How can a binder grip a surface that mixes charged side chains, exposed loop backbone and a greasy helical patch? This site on a cupin domain-containing protein poses that problem, and the binder here is a nanobody (VHH). All structures and effects on binding are computed estimates, untested by experiment.

Target sequence: MTGYFGPIAKQTEKNKFFRQVLYTGKYAQLVVMCLQGGEEIGNEVHEKVDQFFRIEKGKAKFILNGKEEHLVKAEEAAIVPAGTYHNIINASKKEKLLLYTLYTPPNHPDGTVHKNKAEAEEAEKHEHAPKSGWAKIFG

Starting nanobody: DVQLVESGGGLVQPGGSLRLSCAASESISNFNLMAWYRQGPGEQRELVAVIFRDGDAGYADSVKGRFTISRDNAKNMVYLLMSNLRPEDTAVYYCNRLGIDPWGQGTQVTVSS

Predicted starting complex, target first:
Amino acid sequence: MTGYFGPIAKQTEKNKFFRQVLYTGKYAQLVVMCLQGGEEIGNEVHEKVDQFFRIEKGKAKFILNGKEEHLVKAEEAAIVPAGTYHNIINASKKEKLLLYTLYTPPNHPDGTVHKNKAEAEEAEKHEHAPKSGWAKIFG
Amino acid sequence: DVQLVESGGGLVQPGGSLRLSCAASESISNFNLMAWYRQGPGEQRELVAVIFRDGDAGYADSVKGRFTISRDNAKNMVYLLMSNLRPEDTAVYYCNRLGIDPWGQGTQVTVSS
Repeated sequence: MTGYFGPIAKQTEKNKFFRQVLYTGKYAQLVVMCLQGGEEIGNEVHEKVDQFFRIEKGKAKFILNGKEEHLVKAEEAAIVPAGTYHNIINASKKEKLLLYTLYTPPNHPDGTVHKNKAEAEEAEKHEHAPKSGWAKIFG
Repeated sequence: DVQLVESGGGLVQPGGSLRLSCAASESISNFNLMAWYRQGPGEQRELVAVIFRDGDAGYADSVKGRFTISRDNAKNMVYLLMSNLRPEDTAVYYCNRLGIDPWGQGTQVTVSS
């Protein structure tokens, strides 16, 4: 099957996993995410990946470079450019945050499923932060 | 919410040293980044140092060479060793996960003759 053609809103709303890769192409990777109340993706930076987010349900607080905050609601979008430290936090303590994201280029192994935050953290425990982003968090 | 409790502040003379401690209510081994900030009187909070899960650290130019951030994942502790302290280092120091609520009470460091 060439590419991805699917009910992305429904797939996002039905997804119960913290992270699930739906499609990996050469230049784009489509991923659905579910964050429980108060959960967060965690501070990270992608040196060479721009990342698009679309919130299908709930509210997300984006913190860029440790200082710039944005609230992104259902039906709204965000783009985090490469080299930007970012954290995405479920702004509700009670309701799930349901979103899909597009990495350009791909960031995770194809077929990746992290059933919960703990599995995602285990998969990331050996990562090194690229020092090229440090000027932005101290600037 | 992760609770962070800062301690180890105090009054020191210029040129002195202090070691600040930060105790976390959850395992910090799960946190990619930990940071120290400071806020002087009438000033905005500023980032002083950052440390990654693997131990790599970064520093503000104003403290580079004088301050050392470290983390002990087994004890859920983050430290800031401050050396050759100057009056300009007088501030409330906060441990944080790079701009994430909630903030702790902080610990006061006062450098004066």

Numbering runs sequentially along each chain, without an antibody scheme. Each design makes swaps in the template, the best nanobody so far.

## Design 1

What does N30D+D56K do?

Prediction: The modelled interface deteriorates, and the template stays. In CDR1, Asn30 rests against the target's Glu121, which an aspartate might repel. In CDR2, Asp56 grazes the target's Lys131 and Trp134, so lysine could also meet a like charge. The variant has no reliable placement to confirm either idea.

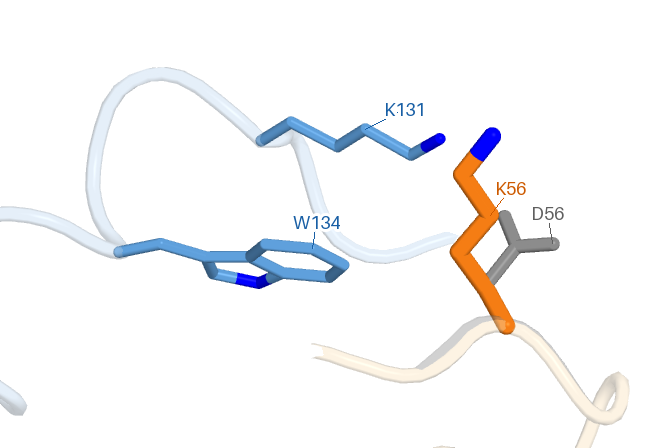
D56K overlaid on the template's pose near target Lys131 and Trp134, with the old side chain gray, the new one orange and target residues blue. These views use one predicted model apiece and draw its polar contacts as dashes; the text goes by what most predictions agree on, which may be fewer bonds.

## Design 2

How does V50T+I100V fare?

Prediction: It is predicted to impair binding and is dropped. Val50 in CDR2 touches the target's Ile137 and Phe138, while Ile100 in CDR3 meets target Ile63 and Ile89. Adding a hydroxyl at one greasy patch and trimming a carbon at the other may weaken packing, though the new contacts are uncertain.

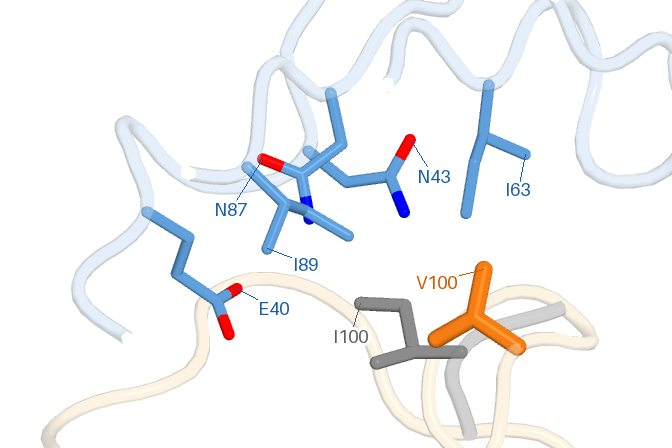
I100V overlaid on the template's pose, near target Ile63, Asn87 and Ile89.

## Design 3

What follows from G58S+R97Q?

Prediction: Predicted binding is reduced, with no dependable pose, so the template stands. Arg97 in CDR3 forms a salt bridge with the target's Glu40, which neutral glutamine cannot reproduce. Serine also adds a side chain where CDR2's Gly58 skims target Trp134 and Phe138.

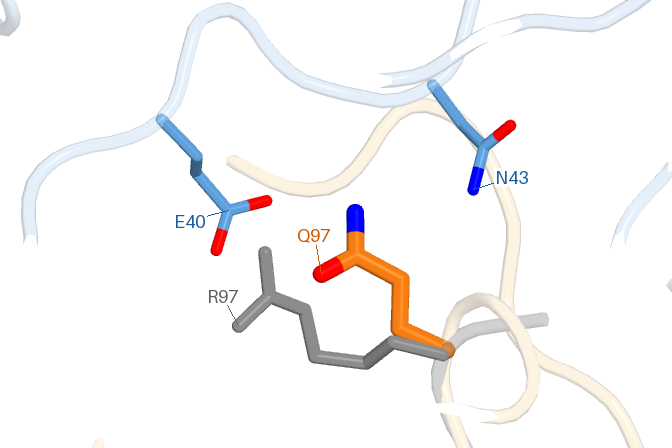
R97Q overlaid on the template's pose, beside target Glu40 and Asn43.

## Design 4

And G58K+I100L?

Prediction: The pair is predicted to be deleterious and is set aside. Lysine may crowd the target's Trp134 and Phe138, and leucine's different branching may fit target Ile63 and Ile89 less well. Without a trustworthy pose, both remain guesses.

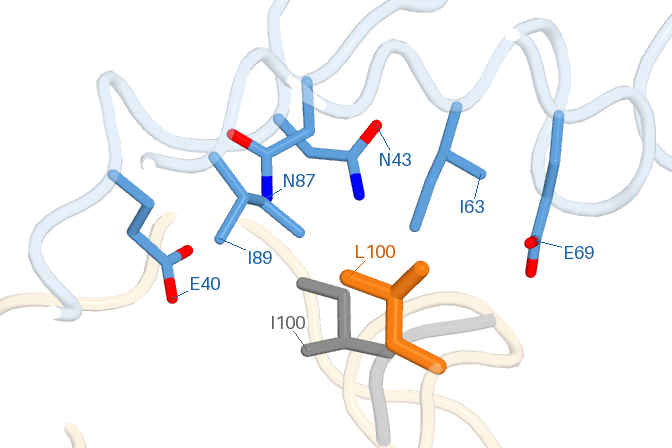
I100L overlaid on the template's pose, near target Ile63, Asn87 and Ile89.

## Design 5

What is the effect of N30S+L98V?

Prediction: It is predicted to diminish binding, leaving the template as it was. Leu98 in CDR3 lies against the target's Asn43 and Gly66, and Asn30 against target Glu121. Both replacements are shorter and might not reach, but the variant's position is unresolved.

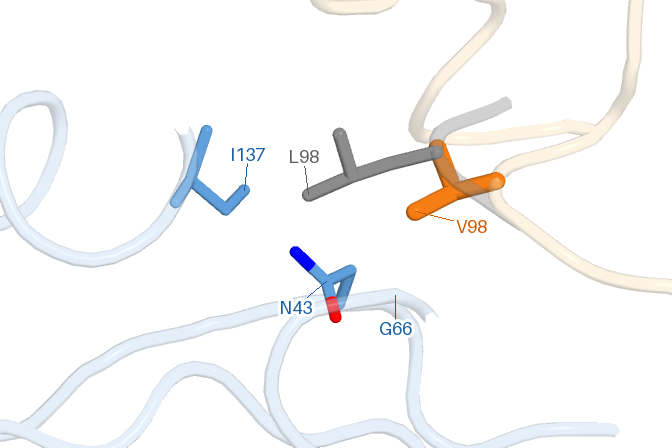
L98V with target Asn43, Gly66 and Ile137.

## Design 6

What does F52H+Y59A do?

Prediction: The modelled interface improves greatly, and this CDR2 pair enters the template. His52 keeps phenylalanine's contacts with the target's Ala129 and Trp134 and adds His128, so a smaller, polar ring may suit this loop. Position 59 only brushes target Phe138, before and after.

Nearby, the binder's Ala57 gains a backbone hydrogen bond to target Trp134, while Leu98 loses contact with target Asn43. Removing the tyrosine may let CDR2 settle differently, but neither swap can be credited alone.

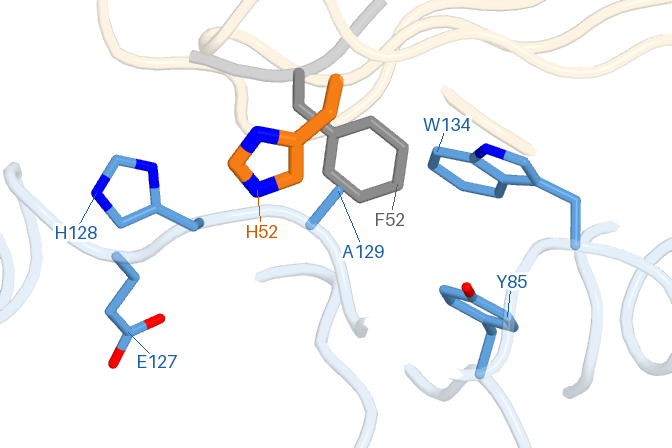
F52H with target His128, Ala129 and Trp134.

## Design 7

How about L33F+A57S?

Prediction: Predicted binding is improved, and both swaps carry forward. In CDR1, Phe33 retains leucine's contacts with the target's Asn43, Tyr85 and Trp134 and also reaches Glu44. Its ring plausibly complements those aromatic neighbours. Ser57 in CDR2 preserves the bond to target Trp134, which uses the binder's backbone.

Elsewhere, Asp54 meets target Ala129 and Leu98 regains target Asn43, while Val50 loses target Ile137.

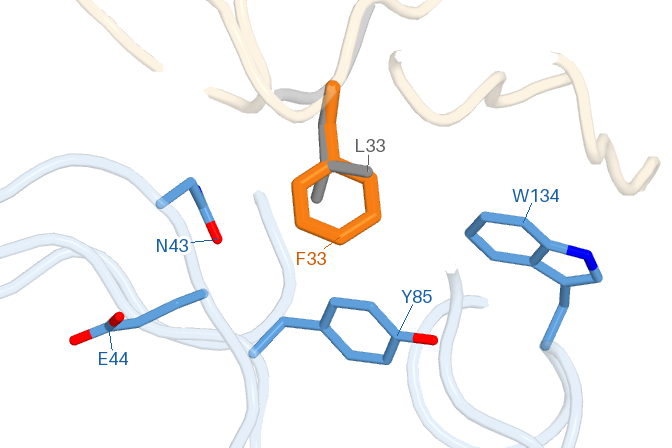
L33F with target Asn43, Glu44, Tyr85 and Trp134.

## Design 8

What comes of V50A+A59Y?

Prediction: It is predicted to impair binding severely and is discarded. Alanine may leave a gap where Val50 presses on the target's Trp134 and Phe138. Restoring Tyr59 might undo a favorable CDR2 arrangement, although its marginal contact with target Phe138 explains little. No reliable pose emerges.

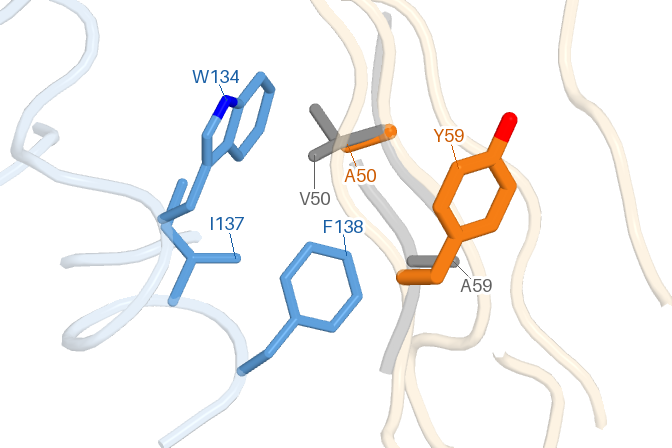
V50A+A59Y with target Trp134, Ile137 and Phe138.

## Design 9

How does D54H+I100V fare?

Prediction: The pair is predicted to boost binding and joins the template. In CDR2, Asp54 touches the target's His128 and Ala129 and hydrogen-bonds to the Ala129 backbone. His54 instead bonds to the backbone of target Lys125 and Glu127, perhaps because histidine can donate hydrogen bonds as well as accept them. Phe33 gains target Pro130, while His52 and Asp56 lose target Trp134.

Val100 keeps isoleucine's contact with target Ile89. Its acceptance here casts suspicion on V50T in design 2, although the templates differ.

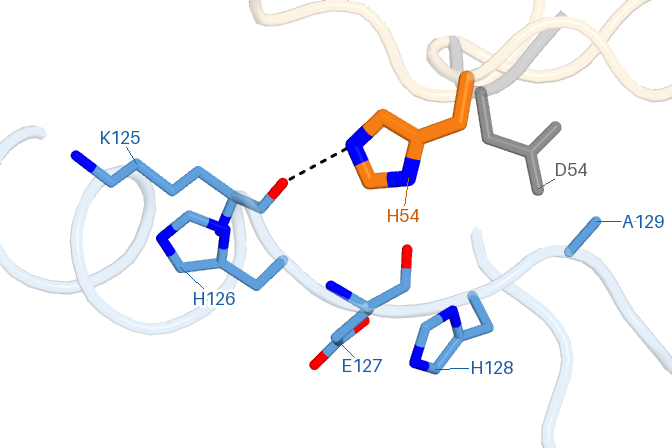
D54H beside the target stretch from Lys125 to Ala129.

## Design 10

What happens with L98T+V100D?

Prediction: Predicted binding is sharply reduced, and the template stays. Leu98 contacts the target's Asn43, Gly66 and Ile137, and Val100 sits on target Ile89. The variant cannot be placed with confidence, but making both CDR3 residues polar probably sacrifices hydrophobic packing, and an aspartate is costly to bury.

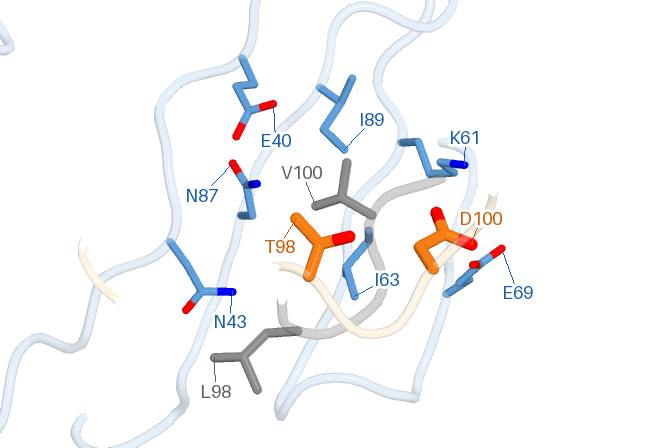
L98T+V100D overlaid on the template's pose, near target Asn43, Ile63 and Ile89.

## Design 11

And G58P+R97Y?

Prediction: The modelled interface deteriorates badly, with no settled pose, so neither swap is kept. Tyrosine lacks the charge that pairs Arg97 with the target's Glu40. Proline may also distort the CDR2 backbone beside target Trp134 and Phe138.

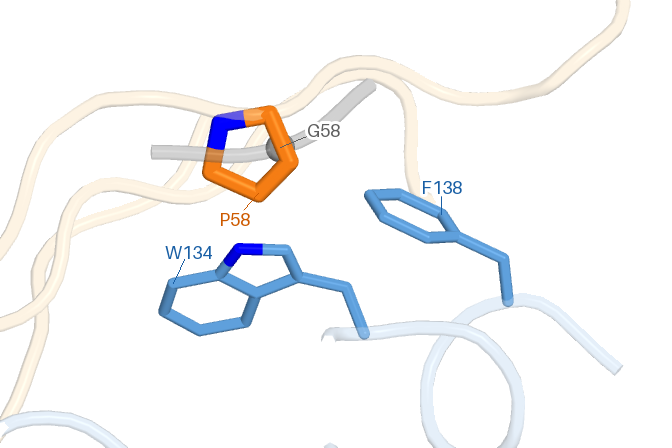
G58P overlaid on the template's pose, beside target Trp134 and Phe138.

## Design 12

What does G58R+L98S do?

Prediction: It is predicted to be strongly deleterious and is dropped. Arginine may not fit where glycine passes the target's Trp134 and Phe138, and serine offers little of leucine's surface to target Asn43, Gly66 and Ile137. The new contacts cannot be assigned.

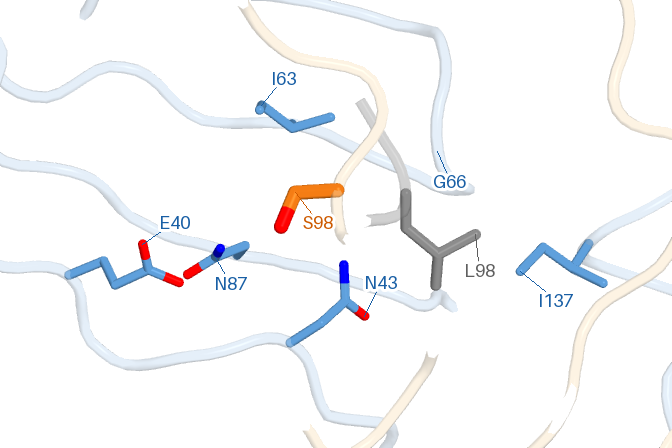
L98S overlaid on the template's pose, near target Asn43, Gly66 and Ile137.

## Design 13

What is the effect of H52L+R53N?

Prediction: These CDR2 swaps are predicted to diminish binding greatly, so the template stands. Leu52 keeps the target's Ala129 but trades His128 for Trp134, echoing the original phenylalanine. Arg53 lies along target Lys125, whereas the shorter Asn53 finds no lasting partner.

The losses extend to CDR1. Asn32 gives up its hydrogen bond to the target's Asn43 backbone, and Phe33 leaves target Pro130, suggesting that CDR2 helps position its neighbouring loop.

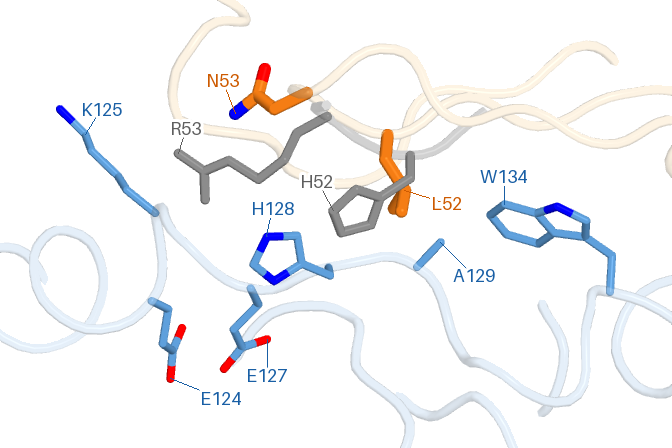
H52L+R53N with target Lys125, His128, Ala129 and Trp134.

## Design 14

How about D56L+L98T?

Prediction: Predicted binding is much reduced, and both swaps are left behind. Asp56 touches the target's Ala129, which says little about how leucine would do there. Threonine may again shortchange target Asn43, Gly66 and Ile137, but no credible pose is available to check.

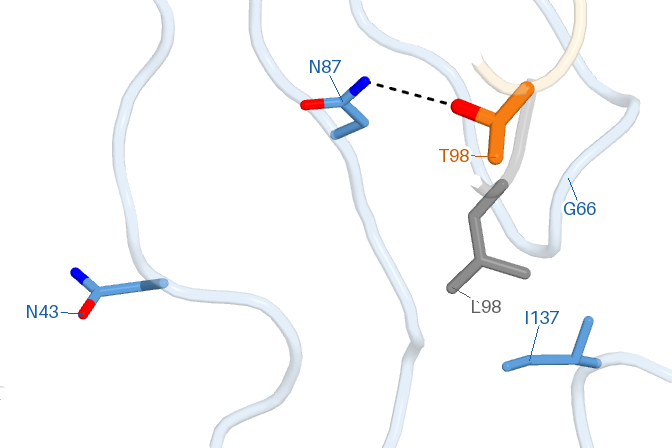
L98T with target Asn43, Gly66, Asn87 and Ile137.

## Design 15

What comes of F33Y+R97G?

Prediction: The modelled interface deteriorates steeply, and the template is retained. Tyr33 holds the target's Asn43, Tyr85 and Trp134 but loses Pro130. Gly97 forfeits the salt bridge to target Glu40. Both Gly97 and Leu98 gain backbone hydrogen bonds to target Asn43, which apparently do not compensate.

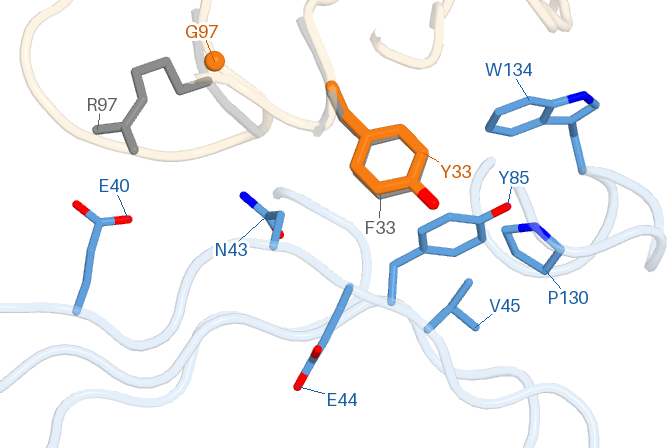
F33Y+R97G with target Glu40, Asn43, Tyr85, Pro130 and Trp134.

## The resulting nanobody

Design 9 is the best overall, with predicted binding far better than the start. It carries L33F+F52H+D54H+A57S+Y59A+I100V.

Final sequence: DVQLVESGGGLVQPGGSLRLSCAASESISNFNFMAWYRQGPGEQRELVAVIHRHGDSGAADSVKGRFTISRDNAKNMVYLLMSNLRPEDTAVYYCNRLGVDPWGQGTQVTVSS

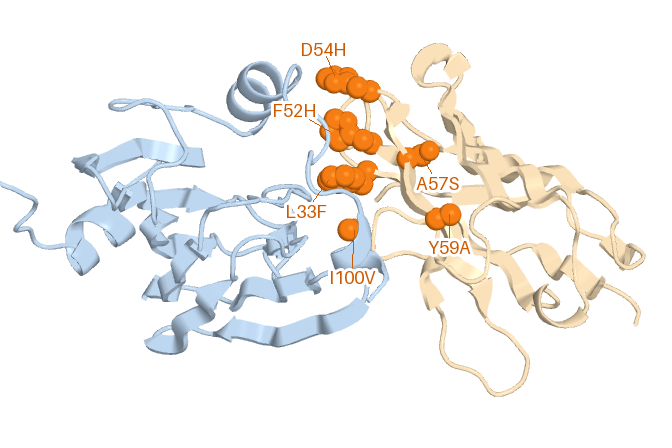
The whole final complex, with the target pale blue, the binder pale orange and side chains that differ from the start as orange spheres.

## What does this target want from a binder?

The predictions favor hydrophobic cover for the target's Trp134, Ile137 and Phe138, supplied by the binder's Phe33, Leu47, Val50, Ala60 and Leu98, with Val100 on target Ile89. Along target residues 125 to 129, they favor histidines at binder positions 52 and 54 around a long Arg53. Small residues at 57 to 59 appear to suit the aromatic patch.

Complementary charges complete the modelled interface: binder Arg97, Asp101 and Asp1 pair with target Glu40, Lys61 and Lys93, respectively. Binder Asn32 and Tyr37 hydrogen-bond to target backbone. Of these binder positions, only 97 is varied here.

The predictions disfavor removing the charge at 97, shortening Leu98, replacing Gly58, making Val50 smaller or polar, and placing an acid at 100. Because every swap comes with a partner, these are inferences, firmest at 58, 97 and 98, where several different replacements all accompany weaker predicted binding.